A tyrosine sits on the first helix of this target, a MarR family transcriptional regulator from Bacillaceae. Beside it lie a phenylalanine and two leucines, with charged residues and loops nearby. We approach this site with a 69-residue helical minibinder, mutating the best design so far each time. All structures and binding outcomes here are computed, not measured.

The target sequence: MSYEEYRVFLKLLGKLDFENYIRVTQTEIAKELGMKQPSVARAIKGLLEQDIIRKGPKVGNSNTYRLNPMIGHKGQGINKTKKEYEHLKRIK

The starting binder: DEEEEEEKERIRTILFYFDLAFSFAKKNGIDKMEDDFVEKAEKRLKKYSKSDDEFVSTMARKLLEELFQ

Predicted structure:
Amino acid sequence: MSYEEYRVFLKLLGKLDFENYIRVTQTEIAKELGMKQPSVARAIKGLLEQDIIRKGPKVGNSNTYRLNPMIGHKGQGINKTKKEYEHLKRIK
Amino acid sequence: DEEEEEEKERIRTILFYFDLAFSFAKKNGIDKMEDDFVEKAEKRLKKYSKSDDEFVSTMARKLLEELFQ
Repeated sequence: MSYEEYRVFLKLLGKLDFENYIRVTQTEIAKELGMKQPSVARAIKGLLEQDIIRKGPKVGNSNTYRLNPMIGHKGQGINKTKKEYEHLKRIK
Repeated sequence: DEEEEEEKERIRTILFYFDLAFSFAKKNGIDKMEDDFVEKAEKRLKKYSKSDDEFVSTMARKLLEELFQ
């Protein structure tokens, strides 16, 4: 993850603080970080390619994003535990 | 109870993301994170440190210490 990608990631993480999903435009990110729009676009593309974020459905004309809950836990045990926990939740 | 369990899962996810952000900064020698992020993270972590969920409160306190190191 590059420094530009990290800066965009932190901005997205801060916006998650207000809702269950991230609703933001690339223009907004560029303005708040003082980055050029092509740099923001590249950073978001990099975050998407690394599976750090995924695109959600559009809300109006705005894109939404979701953060990958397992981004720091690439081990099979952690992924397995998450799936097992989700199965228990469904049965309840 | 389902609403309470879903809220705890959201909090755990947020705490995990904070841990990732702090770890990235430490690993890459970043001395100062974005002021906006630090302010929001501090407020959230202070709130979570008062949680009656022992995992949440313990994790939040650990992350608060890392934030001010």

## Positions 6, 21 and 44

Is binding diminished in the E6S/A21F/R44K variant? Yes, it is predicted to weaken. In the starting binder, A21 on helix 1 makes a backbone hydrogen bond with target Y6, R44 on helix 2 bonds to the backbone of target D17, and E6 has no steady partner. Phenylalanine may crowd Y6, but the variant has no reliable pose in which to check.

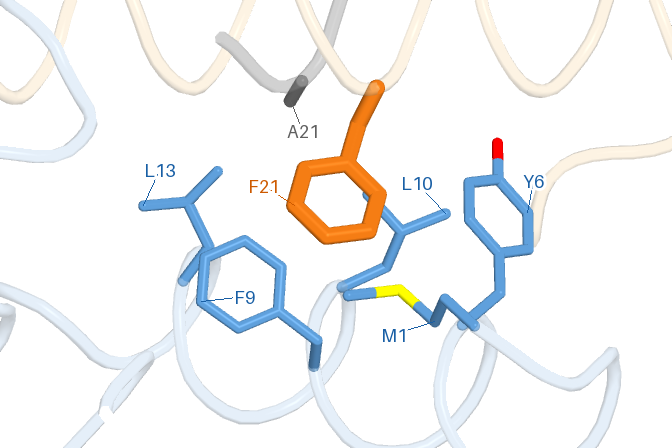
A21F near target Y6, F9 and L10, with the old side chain gray, the new one orange and target residues blue. In every panel, a dashed line is a polar contact in that particular model; the discussion ignores those that don't recur across predictions.

## A charge reversal on helix 1

How does E6R alter the interaction? It enhances predicted binding and is carried forward. Neither side chain steadily touches the target, so the effect may be indirect. Binder R10 gains a backbone hydrogen bond with target N20, binder T13 meets target L67, and binder Y17 reaches target F9 while losing its bond to the L67 backbone.

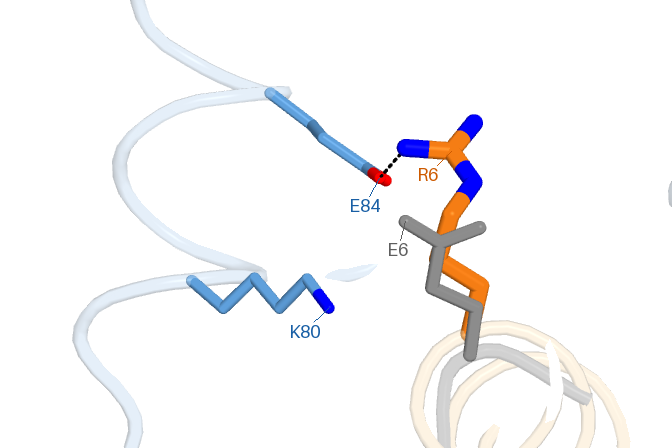
E6R with target K80 and E84, the old binder overlaid on the new pose.

## Positions 17, 21 and 40

Should we worry about Y17M/A21G/K40L? Yes, binding is predicted to worsen, and no dependable pose emerges. Binder Y17 lies among target F9, L13, I52, L67, N68 and I71, bonding to the I52 and N68 backbones, while binder K40 bonds to the backbone of target G14. Methionine and leucine cannot make those side-chain hydrogen bonds, and glycine may loosen helix 1. Any of these could contribute.

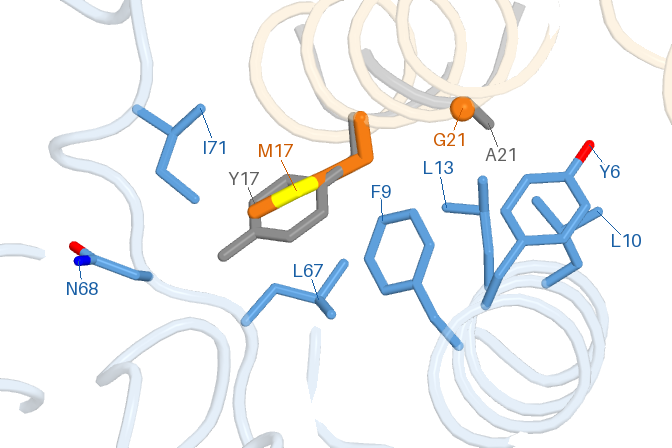
Y17M and A21G near target Y6, F9, L13 and L67.

## Two aromatic rings

Does Y17N/F37A diminish binding? Yes, the predicted loss is large, with no convincing pose. Besides replacing Y17 with a small polar residue, this variant removes binder F37, the helix 2 ring resting on target L10 and L13. Losing nonpolar surface is a plausible cause, though the two mutations cannot be separated here.

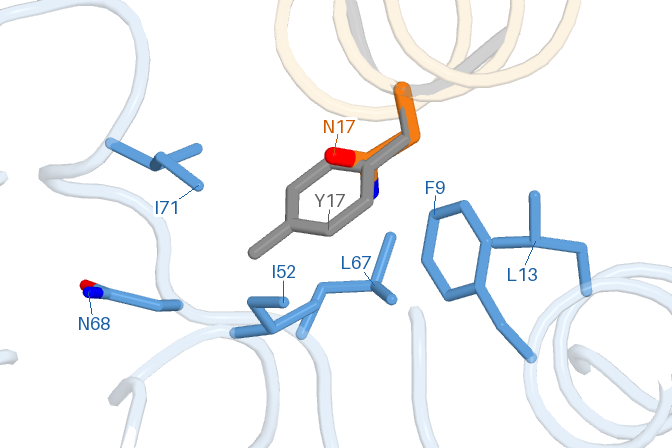
Y17N among target F9, L13, L67 and I71, the variant overlaid on the earlier pose.

## Along helix 1

What does E2R/T13S/Y17W do to the interaction? It weakens it in the model, leaving the pose uncertain. Binder E2 has no steady contact to lose, but serine lacks the methyl group that may help T13 sit against target L67. Tryptophan also asks for more room than Y17 and lacks its hydroxyl.

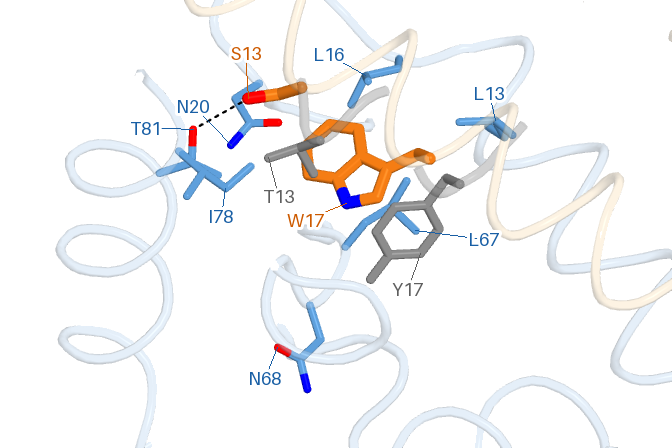
Y17W and T13S near target L13, L16, N20 and L67.

## An aspartate on helix 2

Is D36S a cause for concern? Yes, predicted binding falls, and the pose becomes unreliable. Binder D36 forms a salt bridge with target K11, though it also sits near the like-charged target E32. Serine removes both attraction and repulsion, and the result suggests the attraction matters more.

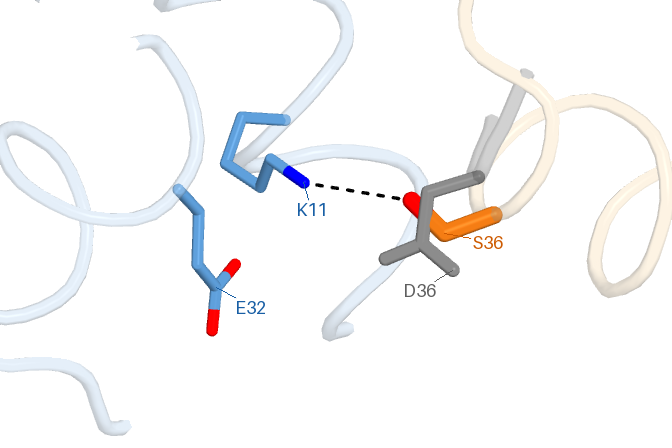
D36S beside target K11 and E32.

## Valine at position 37

Is binding diminished by F37V? Yes, it is expected to drop sharply, and the model cannot place the binder with confidence. This single mutation isolates the binder's F37. Valine is still hydrophobic, but it is probably too short to cover target L10 and L13, and its branched shape is less suited to a helix.

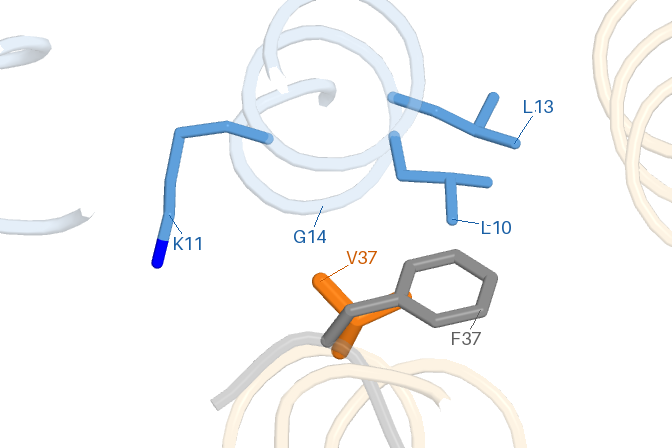
F37V near target L10, K11, L13 and G14.

## Positions 9, 17 and 44

How does E9R/Y17A/R44F change the interaction? Predicted binding is enhanced, and all three mutations are kept. Binder A17 retains only target L67 from the tyrosine's broad patch. F44 gives up arginine's bonds to the backbones of target L16 and D17, and position 9 has no steady contact before or after.

The pose shifts, however. Binder T13 now bonds to the backbone of target P69, binder L20 meets target I52, and binder A21 trades its bond with target Y6 for packing against F9. A smaller residue at 17 may let the helix settle differently, although no variant tests that alone.

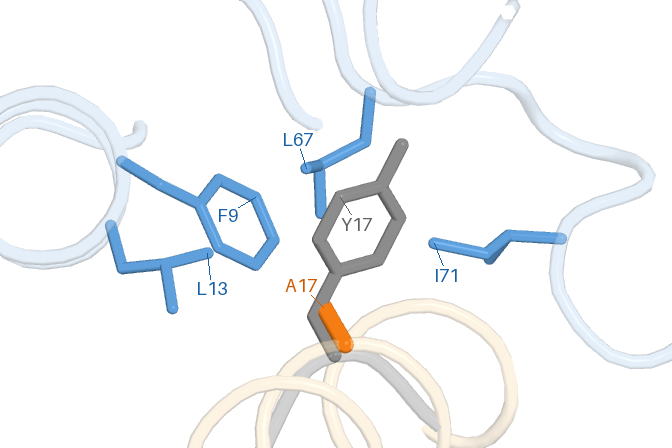
Y17A with target F9, L13, L67 and I71, the old binder overlaid on the new pose.

## Positions 2, 14 and 19

Might E2P/I14T/D19R harm binding? No, it is predicted to improve, and this becomes the best design so far. Binder I14 rests against target L16 and N20, whereas T14 hydrogen bonds to N20, a natural match of hydroxyl and amide. Binder P2 and R19 have no steady partners. Binder K40 gains a bond to the target L16 backbone, while packing against target S2, F9 and G72 is reduced. The threonine is an appealing explanation, but an unproven one.

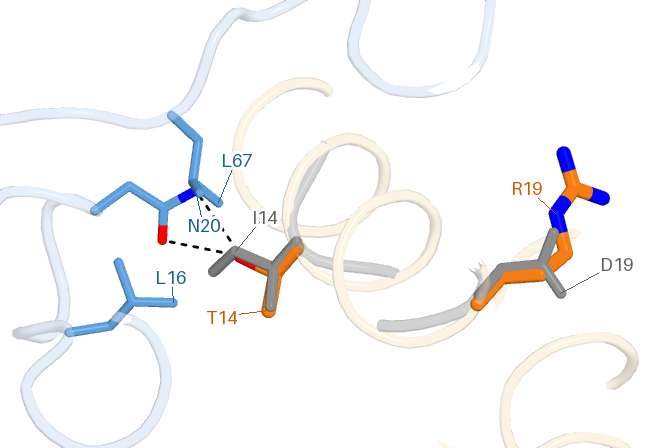
I14T and D19R with target L16, N20 and L67, the old binder overlaid on the new pose.

## Three phenylalanines

Does binding weaken with F16Y/F24L/F37E? Yes, predicted binding falls steeply, with no trustworthy pose. Binder F16 lies against target I71, and binder F24 against target M1, Y6, I78 and T81. The mutations add a hydroxyl to the first and shrink the second. F37E puts a charge where a ring covered the target's leucines, which seems especially costly given F37V.

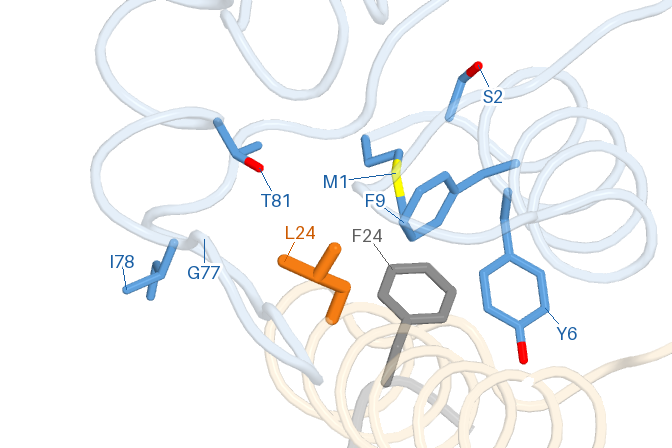
F24L near target M1, Y6, I78 and T81.

## Helix 1 and the loop

What is the effect of A17F/F24Y/D31W? The modelled interaction is diminished. Binder F17 recovers the old tyrosine's broad patch, and binder Y24 bonds to the backbone of target M1. But W31, in the binder's loop, loses aspartate's hydrogen bond to target Y85 and salt bridge to K89. The pose also shifts, breaking binder T13's bond to target P69, binder F18's contact with target L13 and binder L20's with target I71. More contact at one position can apparently come at its neighbors' expense.

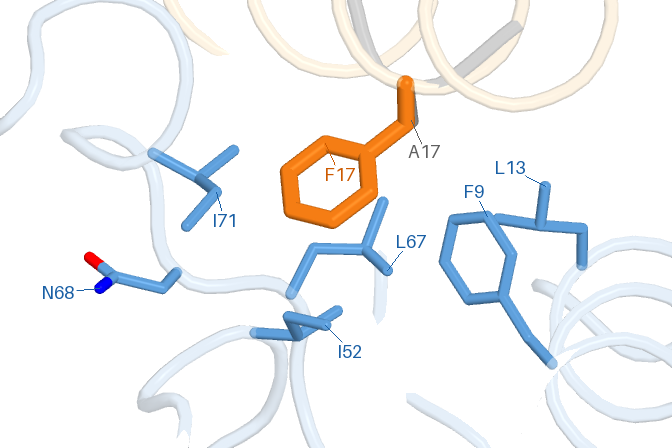
A17F among target F9, L13, I52 and L67, the old binder overlaid on the new pose.

## Positions 4, 10 and 22

Should E4K/R10L/F22I worry us? No, it brings a large predicted gain, and all three mutations stay. The binder's new L10 lies against target E19 and N20 as arginine did, but without the salt bridge to E19 or the backbone bond with N20. Binder positions 4 and 22 have no steady contacts either way, while binder A21 returns to target F9. These contacts do not explain so large a gain.

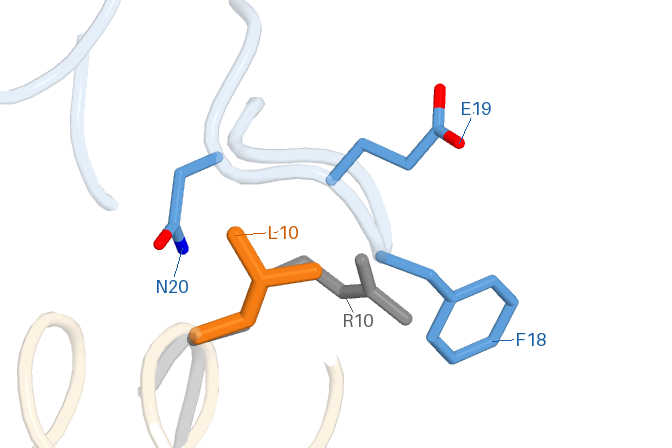
R10L beside target F18, E19 and N20, the old binder overlaid on the new pose.

## Positions 16 and 34

Is binding reduced in the F16W/E34S variant? Yes, by a large predicted margin. Binder W16 keeps target I71 but touches G72 in place of H73. In the binder's loop, E34 lies along target L10 and forms a salt bridge with K11, whereas serine only grazes L10. The lost charge pair, the bulkier ring or both could be responsible.

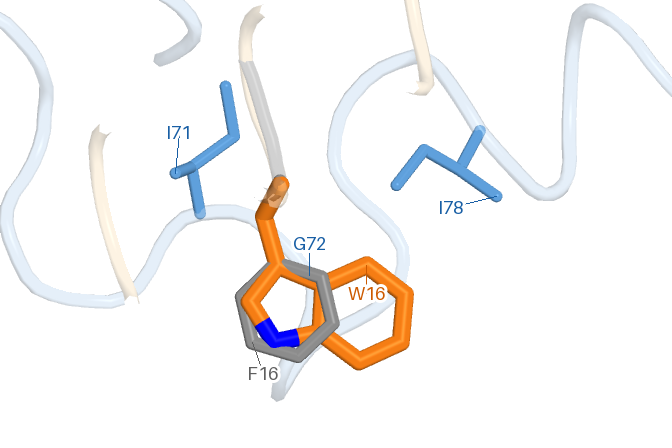
F16W near target I71, G72 and I78, the old binder overlaid on the new pose.

## Positions 9, 24 and 37

How does R9A/F24R/F37Q alter the interaction? Predicted binding is greatly diminished, and the binder adopts a different pose. Binder R9 has only a glancing contact with target Y85 to lose. Binder R24 keeps target Y6 but swaps M1 for Y3. Binder Q37 touches target L10 and bonds to its backbone, yet no longer reaches L13. Polar side chains seem poor substitutes for these rings.

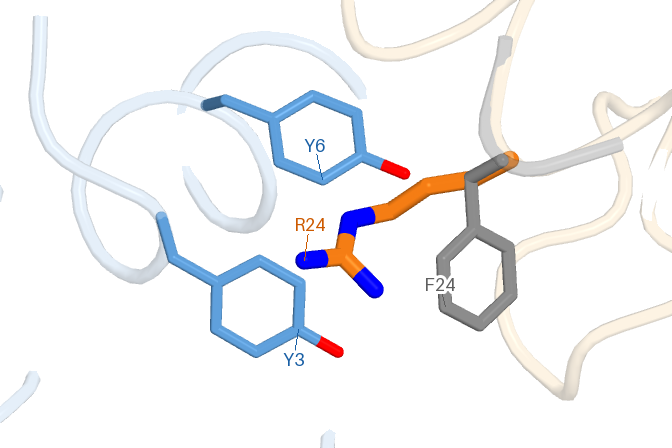
F24R beside target Y3 and Y6, the old binder overlaid on the new pose.

## A charge reversal in the loop

Could D31K damage binding? No, predicted binding is about the same, and the mutation is not kept. In the best design so far, binder D31 no longer has a steady target partner, and lysine finds none either, which probably explains the indifference.

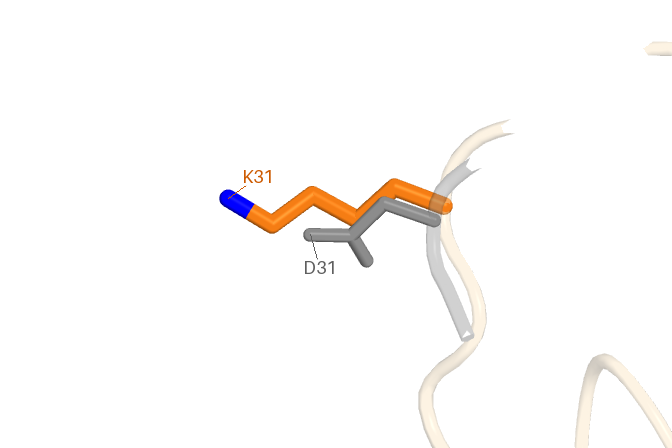
D31K, with no target residue close enough to be drawn.

## Positions 24 and 33

Does F24Y/M33L diminish binding? No, it is predicted to strengthen, and both mutations are kept. Binder Y24 preserves the ring's packing against target M1 and Y6 and adds a hydrogen bond to the M1 backbone. In the loop, binder L33 keeps methionine's contact with target L10 and also reaches Y6, although binder A21 slips off target F9. F24Y also appears in an earlier, weaker variant, so its value may depend on its company.

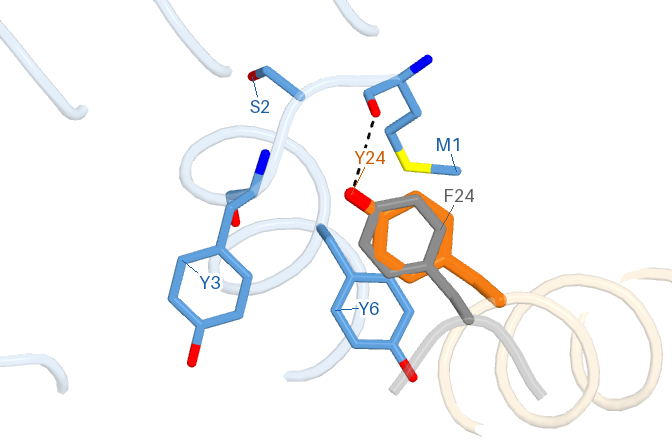
F24Y near target M1, S2, Y3 and Y6.

## What this target wants

The F24Y/M33L variant is the best design overall, with a confidently modelled interface and far better predicted binding than the start. It carries E2P/E4K/E6R/E9R/R10L/I14T/Y17A/D19R/F22I/F24Y/M33L/R44F.

Its sequence: DPEKEREKRLIRTTLFAFRLAISYAKKNGIDKLEDDFVEKAEKFLKKYSKSDDEFVSTMARKLLEELFQ

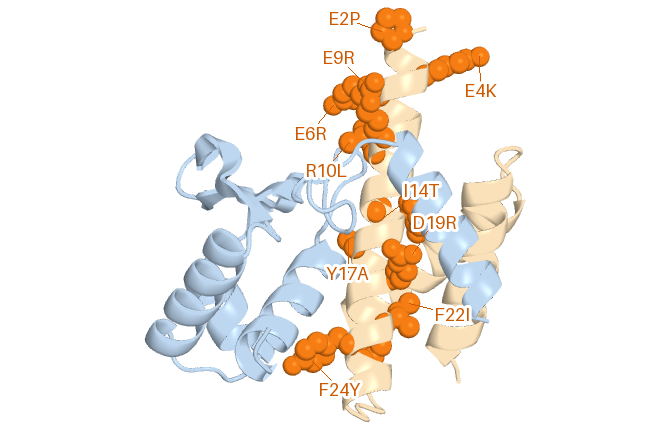
The final complex, with the target pale blue, the binder pale orange and side chains that differ from the start as orange spheres.

The predictions favor hydrophobic cover for the target's first helix. Binder F37 over target L10 and L13 is the clearest case, since every variant replacing it fares far worse. Binder Y24, I30 and L33 gather around target Y6, while binder F16 and L20 meet target I71. Alanine serves at binder positions 17 and 21, though the evidence against larger residues there comes only from combined mutations.

Around that core, the predictions favor well-placed polar partners. Binder D36 and E34 pair with target K11, and binder R6 ends up paired with target E19, which binder L10 also touches. Binder T14 hydrogen bonds to target N20, while binder T13 and K40 bond to the backbones of target P69 and L16.

The changes to avoid, on these predictions, are a small or polar residue at binder position 37 and loss of the acid at 36. Enlarging F16, trimming E34 and replacing the ring at 24 with a non-aromatic side chain also deserve caution, though none is tested alone.